Designing a minibinder against an actinomycete tyrosine phosphatase domain protein

Our target is a tyrosine specific protein phosphatases domain-containing protein from Actinomycetes.

Target sequence: MRPEVFEVAAPGRLGWMARPRGGDWLDDEMAGLRGLGVDTLVCLLTRPEPAVLELEGEREAAHRAGLEPRWLPVVDRSVPAASALRAEADVPAERVEAGRFVVTHCRLGIGRSAMLAAVLVRLGEAPHAVWGRLERARGRPVPDTGEQYELVARLGRRGAAP

Starting minibinder sequence: GLEEEIDRFARAVLNIDPNDPEAAKELLEDFRENSEEMVEYAKSDPEFKAYFEELVEDMEKLNDFEGMDYIEREKLLVKIEKSLYRQERIVERQ

The two are predicted to dock like this:
Amino acid sequence: MRPEVFEVAAPGRLGWMARPRGGDWLDDEMAGLRGLGVDTLVCLLTRPEPAVLELEGEREAAHRAGLEPRWLPVVDRSVPAASALRAEADVPAERVEAGRFVVTHCRLGIGRSAMLAAVLVRLGEAPHAVWGRLERARGRPVPDTGEQYELVARLGRRGAAP
Amino acid sequence: GLEEEIDRFARAVLNIDPNDPEAAKELLEDFRENSEEMVEYAKSDPEFKAYFEELVEDMEKLNDFEGMDYIEREKLLVKIEKSLYRQERIVERQ
């Protein structure tokens, strides 16, 4: 039951989740993810969220459990520059292409969906289709904003000038 | 059962957006009406009772959630979540 991972279909394996339990529960959470076959855990939180959520020890707990931790901060509900999002999506996408099970998390498991959409586009999914896939996987409406929708549409044009 | 009840509230807290005070109010109302199994168990287990009493105090602070700033809201939600996890752990040891 915990941790709860929502898998989205891709040539490797990609999932998303709400934040893991913090503090004294971190080792249990990381062991649970490892037991599900997770290889790479990507934290999308920005400062000061890890401190408030008691996740400052997440990286070390992930290492102890044999996971590869990555920190790719994405501001909640905002839209980063397209070039930055494209570059950051390469990290999880490369692991998925290598056959690794990659799981991303944020605060609620839905609020930073543009990163997951960007990863799916980088893996070859059509930009107009990724949102339906993410929505089905999590059971909640995405994206949060039309700006996120338009950002991901721009990524799918393979870097072509506007 | 009791474990399902605790898990349900833990999931509900986990899914609250601090910018959505209506969700916090709904959680408080749900807790007031639907925590009977936890109330009953607290009568027989002193360690559970201590954590449950702390949970009740923090849940009642959700009544003032809209008046809190964002960091205060986050801290309250984390505190409630941790209390539910501790109660879950106590029940699992039994």
């Amino acid at each position: 039951m915990r941790p709860e991972v929502f898998e989205v279909a891709a040539p490797g394996r990609l999932g998303w989740m709400a934040r893991p339990r913090g503090g004294d529960w971190l080792d249990d959470e990381m062991a649970g993810l490892r037991g599900l076959g997770v290889d790479t855990l990507v934290c999308l939180l920005t400062r000061p969220e890890p401190a408030v959520l008691e996740l400052e020890g997440e990286r070390e707990a992930a290492h102890r459990a044999g996971l590869e931790p990555r920190w790719l901060p994405v501001v909640d509900r905002s839209v980063p520059a397209a070039s930055a999002l494209r570059a950051e999506a390469d990290v999880p996408a490369e692991r998925v292409e290598a056959g690794r099970f990659v799981v991303t998390h944020c605060r609620l498991g839905i609020g930073r969906s543009a990163m997951l959409a960007a990863v799916l586009v980088r893996l070859g999914e059509a930009p107009h289709a990724v949102w339906g896939r993410l929505e089905r996987a999590r059971g909640r409406p995405v994206p949060d904003t039309g700006e996120q929708y338009e950002l991901v549409a721009r990524l799918g044009r393979r870097g072509a000038a506007p | 059962g009791l474990e399902e009840e605790i898990d349900r509230f833990a999931r509900a807290v986990l899914n609250i957006d601090p910018n959505d005070p209506e969700a916090a109010k709904e959680l408080l109302e749900d807790f007031r009406e639907n925590s009977e199994e936890m109330v009953e168990y607290a009568k027989s287990d002193p360690e559970f009772k201590a954590y449950f009493e702390e949970l009740v105090e923090d849940m009642e602070k959700l009544n003032d959630f809209e008046g809190m700033d964002y960091i205060e809201r986050e801290k309250l939600l984390v505190k409630i979540e941790k209390s539910l996890y501790r109660q879950e752990r106590i029940v699992e040891r039994q």

Nothing here has been tested at the bench: structures and binding effects alike are model predictions.

We begin with two replacements together, R11Y in the binder's first helix and K82I in its fourth, and predicted affinity stays about the same. The starting design has no reliable placement on the target. In the variant, Y11 grazes target R2, E4 and F6, and I82 rests against target E54, to no apparent benefit. The starting design remains our baseline, the best design so far, on which each variant is built.

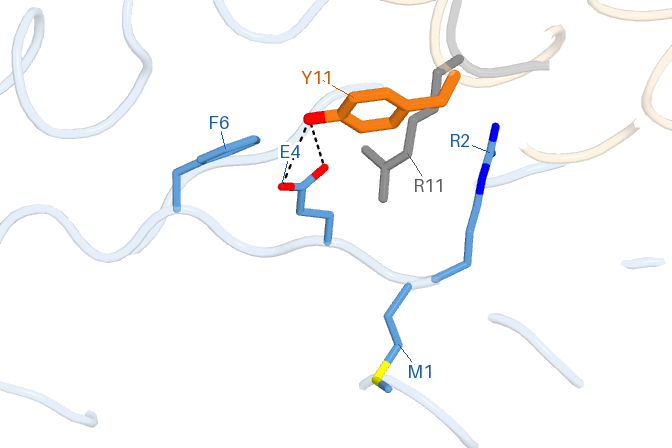
R11Y near target M1, R2, E4 and F6, with the old side chain gray, the new one orange and target residues blue. Throughout, dashed lines are the polar contacts of just the one model drawn; the discussion ignores those that don't recur across predictions.

R86L, in the fourth helix, leaves the modelled interaction essentially unchanged. The binder has no dependable position with either arginine or leucine here, so we have no contacts to compare, and R86 stays.

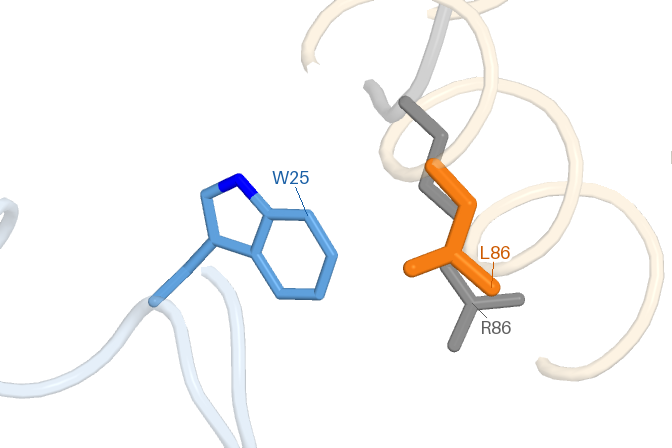
R86L beside target W25.

Next comes I16T, in the loop after the first helix, which is expected to enhance affinity. The binder can now be placed, with T16 just brushing target R107 and L108. A small polar residue may suit this loop better than isoleucine, though such light contact hardly explains the gain. T16 joins the baseline.

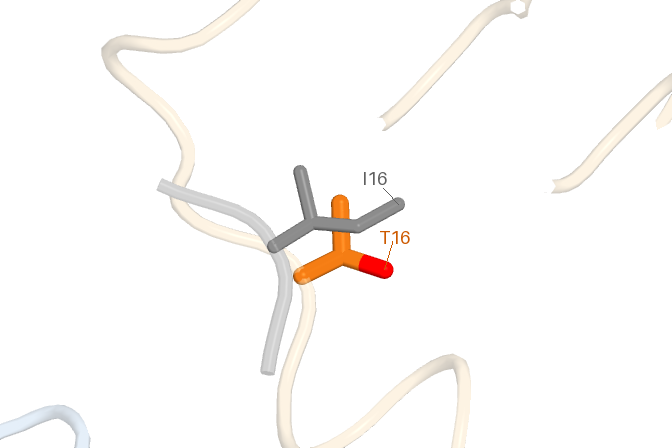
I16T, with no target residue close enough to be drawn.

With I71L, in the fourth helix, the modelled interaction gets weaker. I71 sits against target V52, whereas leucine only skims it. The two are equally large, so isoleucine's branch near the backbone probably gives the better fit. We keep I71.

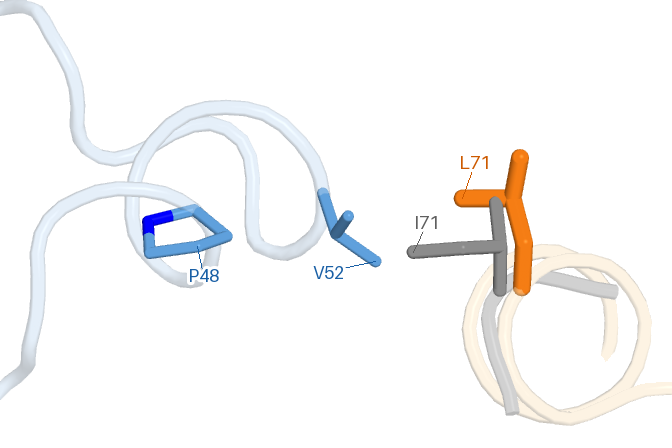
I71L with target P48 and V52.

Further along that helix, E81R is expected to reduce affinity sharply. E81 forms a salt bridge with target R19, and with arginine in its place the binder has no reliable position. The likely reason is that a positive charge now faces another. E81 stays.

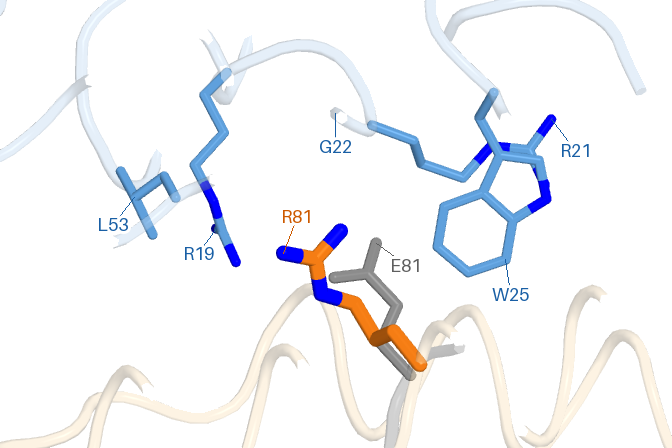
E81R among target R19, R21, G22, W25 and L53.

Now take D7E and L14I, both in the first helix: the modelled interaction gets much stronger. D7 hardly reaches target M1, while the longer E7 lies against it. I14 gives up leucine's contact with target A18 and R19 but retains the backbone hydrogen bond to target R107. Binder A10 and R11 also settle onto M1, and R11 hydrogen-bonds to the backbone of target R2. The helix seems better seated against the start of the target chain, although we cannot divide the credit. Both replacements enter the baseline.

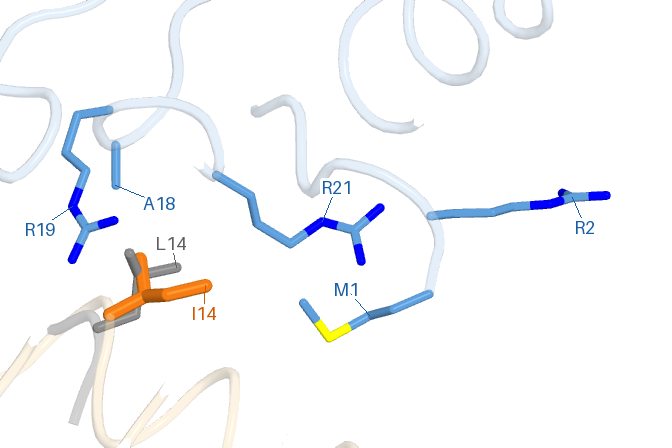
L14I with target M1, R2, A18, R19 and R21.

K82M brings a large drop in predicted affinity. The binder's lysine lays its carbon chain against target W25 and forms a salt bridge with target E54. Methionine is similarly long but uncharged, and the model can no longer place the binder with confidence, suggesting that the charge matters. We keep lysine.

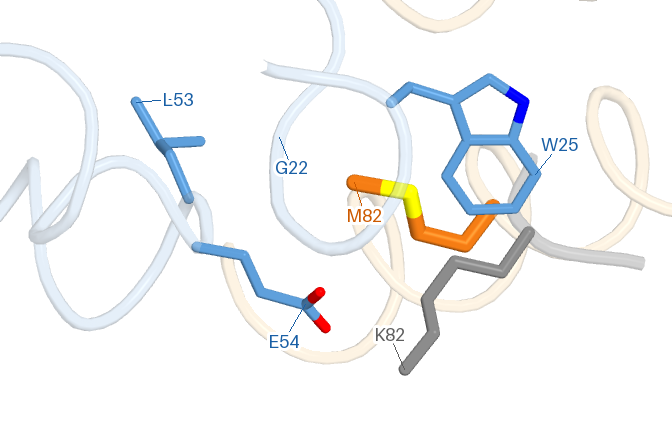
K82M with target G22, W25, L53 and E54.

What about K82I on its own? Here too the modelled interaction gets much weaker. Isoleucine cannot pair with target E54, and the binder's position becomes uncertain. When this replacement accompanied R11Y, the starting design presumably had no settled interface to lose. The baseline stands.

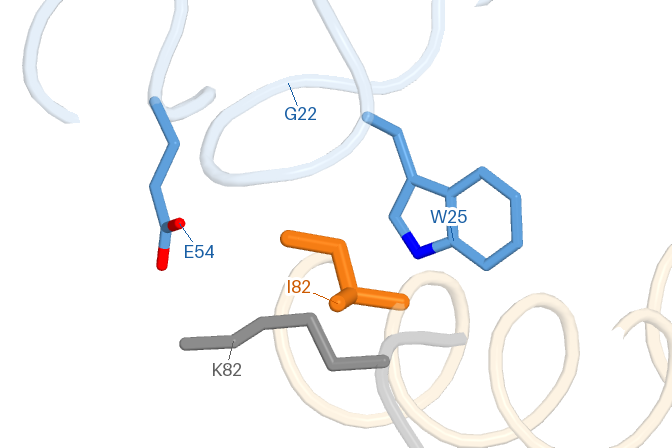
K82I with target G22, W25 and E54.

R86E is expected to reduce affinity greatly. R86 leans on target W25, while glutamate finds no lasting partner. Across the interface, binder R11 loses its hold on target M1 and R2, and binder N15 its hydrogen bond to target R138. An acid may be unwelcome here because W25 lies close to target D24 and D28. R86 is retained.

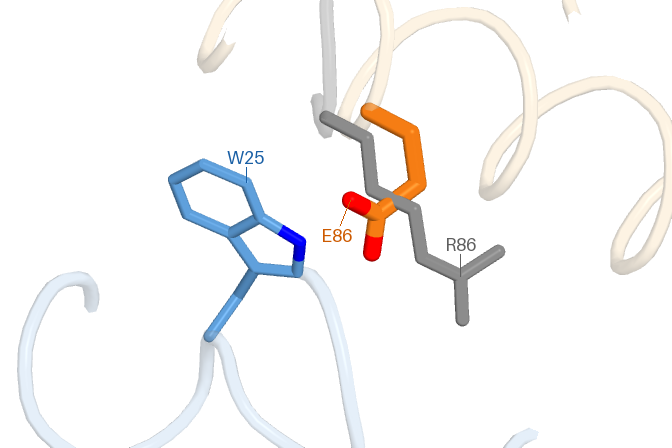
R86E beside target W25.

Pairing I14L with E81A makes the modelled interaction weaker. The backbone hydrogen bond at binder position 14 moves from target R107 to R19, alanine forfeits E81's salt bridge to R19, and binder N15 lets go of target R138. Binder K82 gains contact with target E54, and binder E88 a salt bridge with target R21, apparently without compensating. Either replacement could be responsible, and neither is kept.

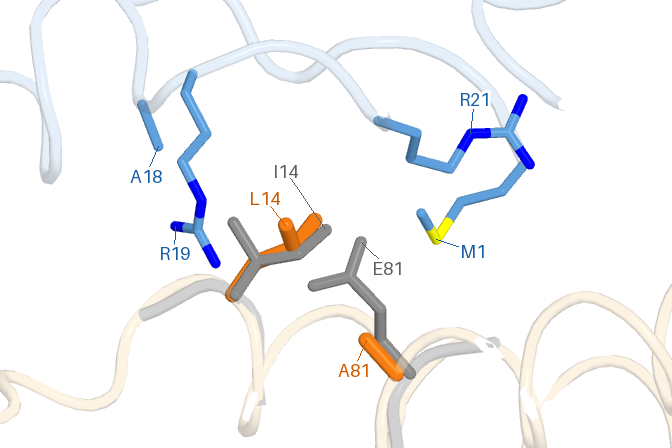
I14L and E81A with target M1, A18, R19 and R21.

Back in the binder's loop, P18T lowers predicted affinity. Proline only grazes target R107, whereas threonine hydrogen-bonds to it, and binder E88 again pairs with target R21. These contacts do not explain the loss; perhaps proline's rigid ring helps shape the loop. P18 stays.

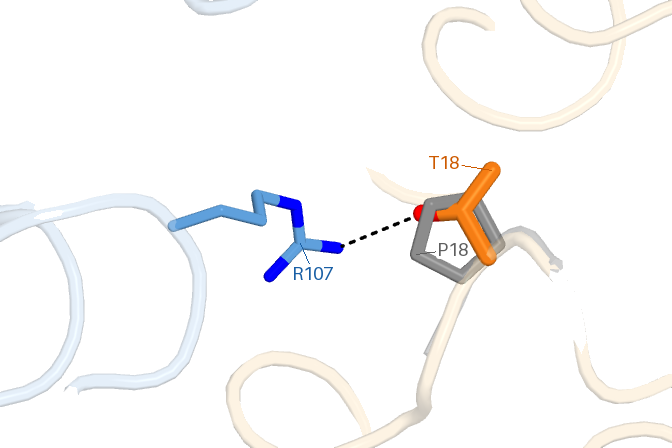
P18T beside target R107.

With E74K, in the fourth helix, the modelled interaction gets far weaker. E74 nestles against target V52 and R107 and makes a salt bridge with that arginine. Lysine would be expected to repel R107, and the variant has no trustworthy placement. We keep glutamate.

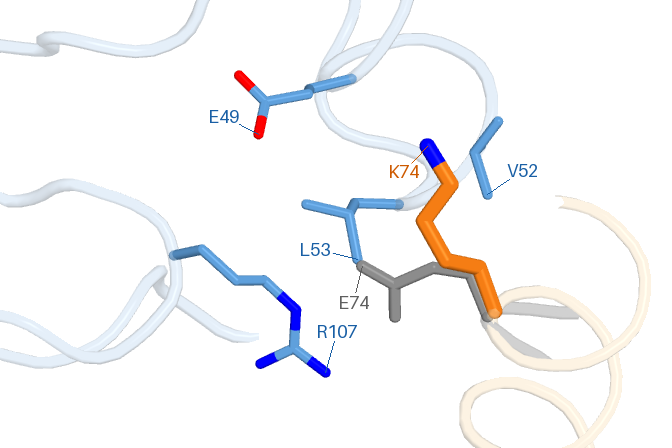
E74K laid onto the earlier design's pose, with target E49, V52, L53 and R107.

R11D together with K82V is expected to reduce affinity steeply. In the baseline, R11 contacts target M1 and E4 and bonds to the R2 backbone, while K82 engages target W25 and E54. The variant cannot be reliably placed. A short acid near E4 looks unfavorable, but other uncharged residues at 82 are already costly alone, so we cannot isolate the effect of D11. Both are dropped.

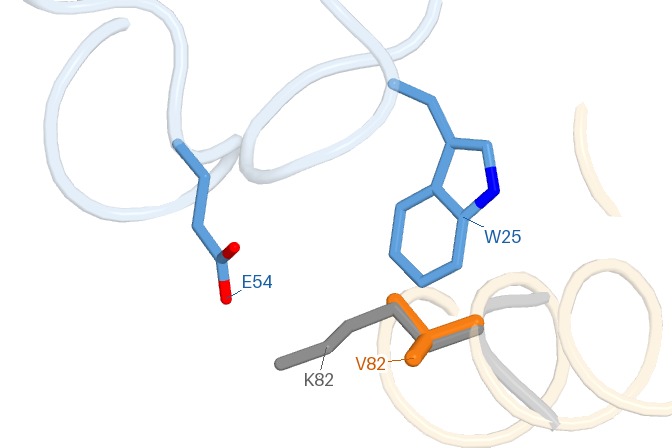
K82V laid onto the earlier design's pose, with target W25 and E54.

Y85S, in the fourth helix, is expected to enhance affinity. The tyrosine lies against target M1, R21 and W25. Serine still touches W25 and hydrogen-bonds to R21, which also gains contact with binder I14 and E81 and a salt bridge with binder E88. Removing the ring plausibly makes room for R21 to settle among these partners. S85 goes into the baseline.

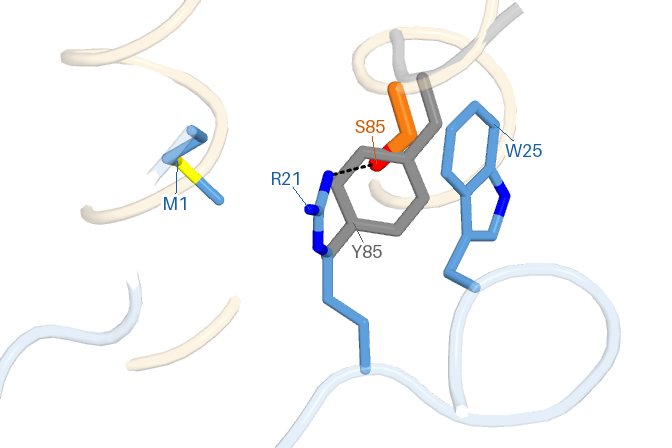
Y85S with target M1, R21 and W25.

When we turn to V78W, the modelled interaction gets weaker. The binder's valine touches target L53; tryptophan spreads over target R21, G22, W25, L53 and E54, hydrogen-bonding to E54. Binder P18 and R89 gain contacts too. However, binder A10 and R11 lose their grip on the start of the target chain, and binder E74 comes close to the like-charged target E49. The bulky ring seems to shift the whole binder, so we keep valine.

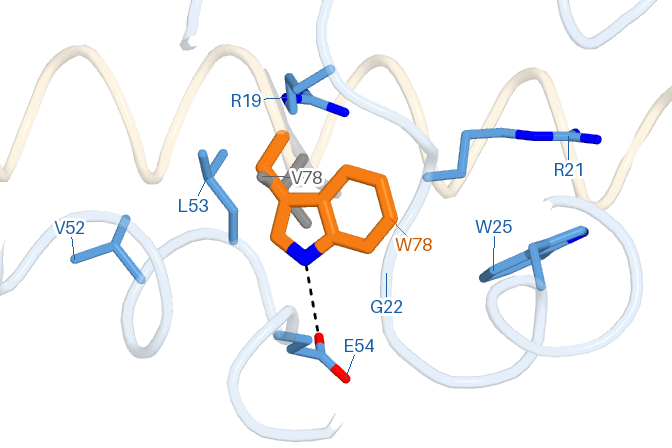
V78W among target R19, R21, G22, W25, V52, L53 and E54.

E74Q is expected to reduce affinity. Glutamine preserves the contact with target V52 and R107, and binder P18 moves against R107, but the salt bridge becomes an ordinary hydrogen bond. Alongside the larger loss with lysine, this suggests that the position needs negative charge as well as shape. E74 stays.

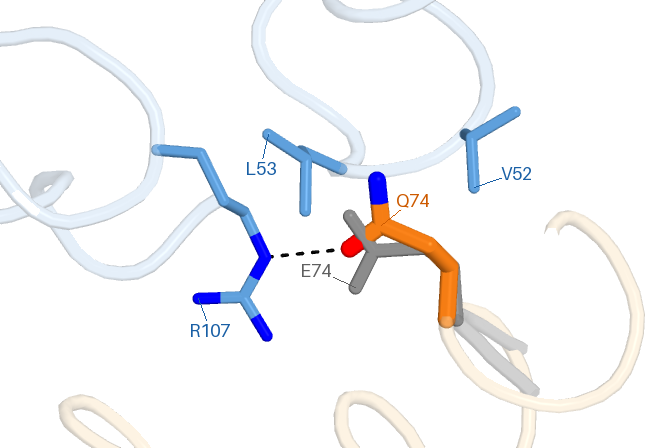
E74Q with target V52, L53 and R107.

The best design overall therefore carries D7E, L14I, I16T and Y85S. Its interface is confidently modelled, and its predicted affinity is far above that of the starting design.

Final sequence: GLEEEIERFARAVINTDPNDPEAAKELLEDFRENSEEMVEYAKSDPEFKAYFEELVEDMEKLNDFEGMDYIEREKLLVKIEKSLSRQERIVERQ

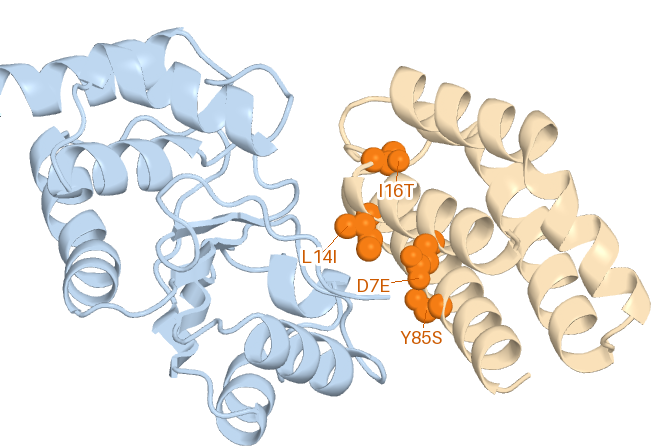
The final complex, with the target pale blue, the binder pale orange and side chains that differ from the start as orange spheres.

So what does this target want? The predictions favor a fourth helix with matching charges: E74 for target R107, E81 for target R19, and K82 for target E54 and W25. Binder E88 and R89 add salt bridges to target R21 and D28, though neither position is varied here. Between these charges, the predictions prefer modest side chains, with isoleucine at 71, valine at 78 against target L53, and serine at 85 beside target R21.

On the first helix, they favor E7, A10 and R11 gathered around target M1, with I14 against target R21 and N15 bonding to target R138. The backbones of I14 and T16 hold target R107, binder D17 meets target L108, and proline is preferred at 18.

The predictions argue against reversing the charge at 74, 81 or 86, removing it at 74 or 82, and placing large rings at 78 or 85. They also caution against chasing contacts: an added hydrogen bond or a broader footprint can come with a weaker modelled interaction.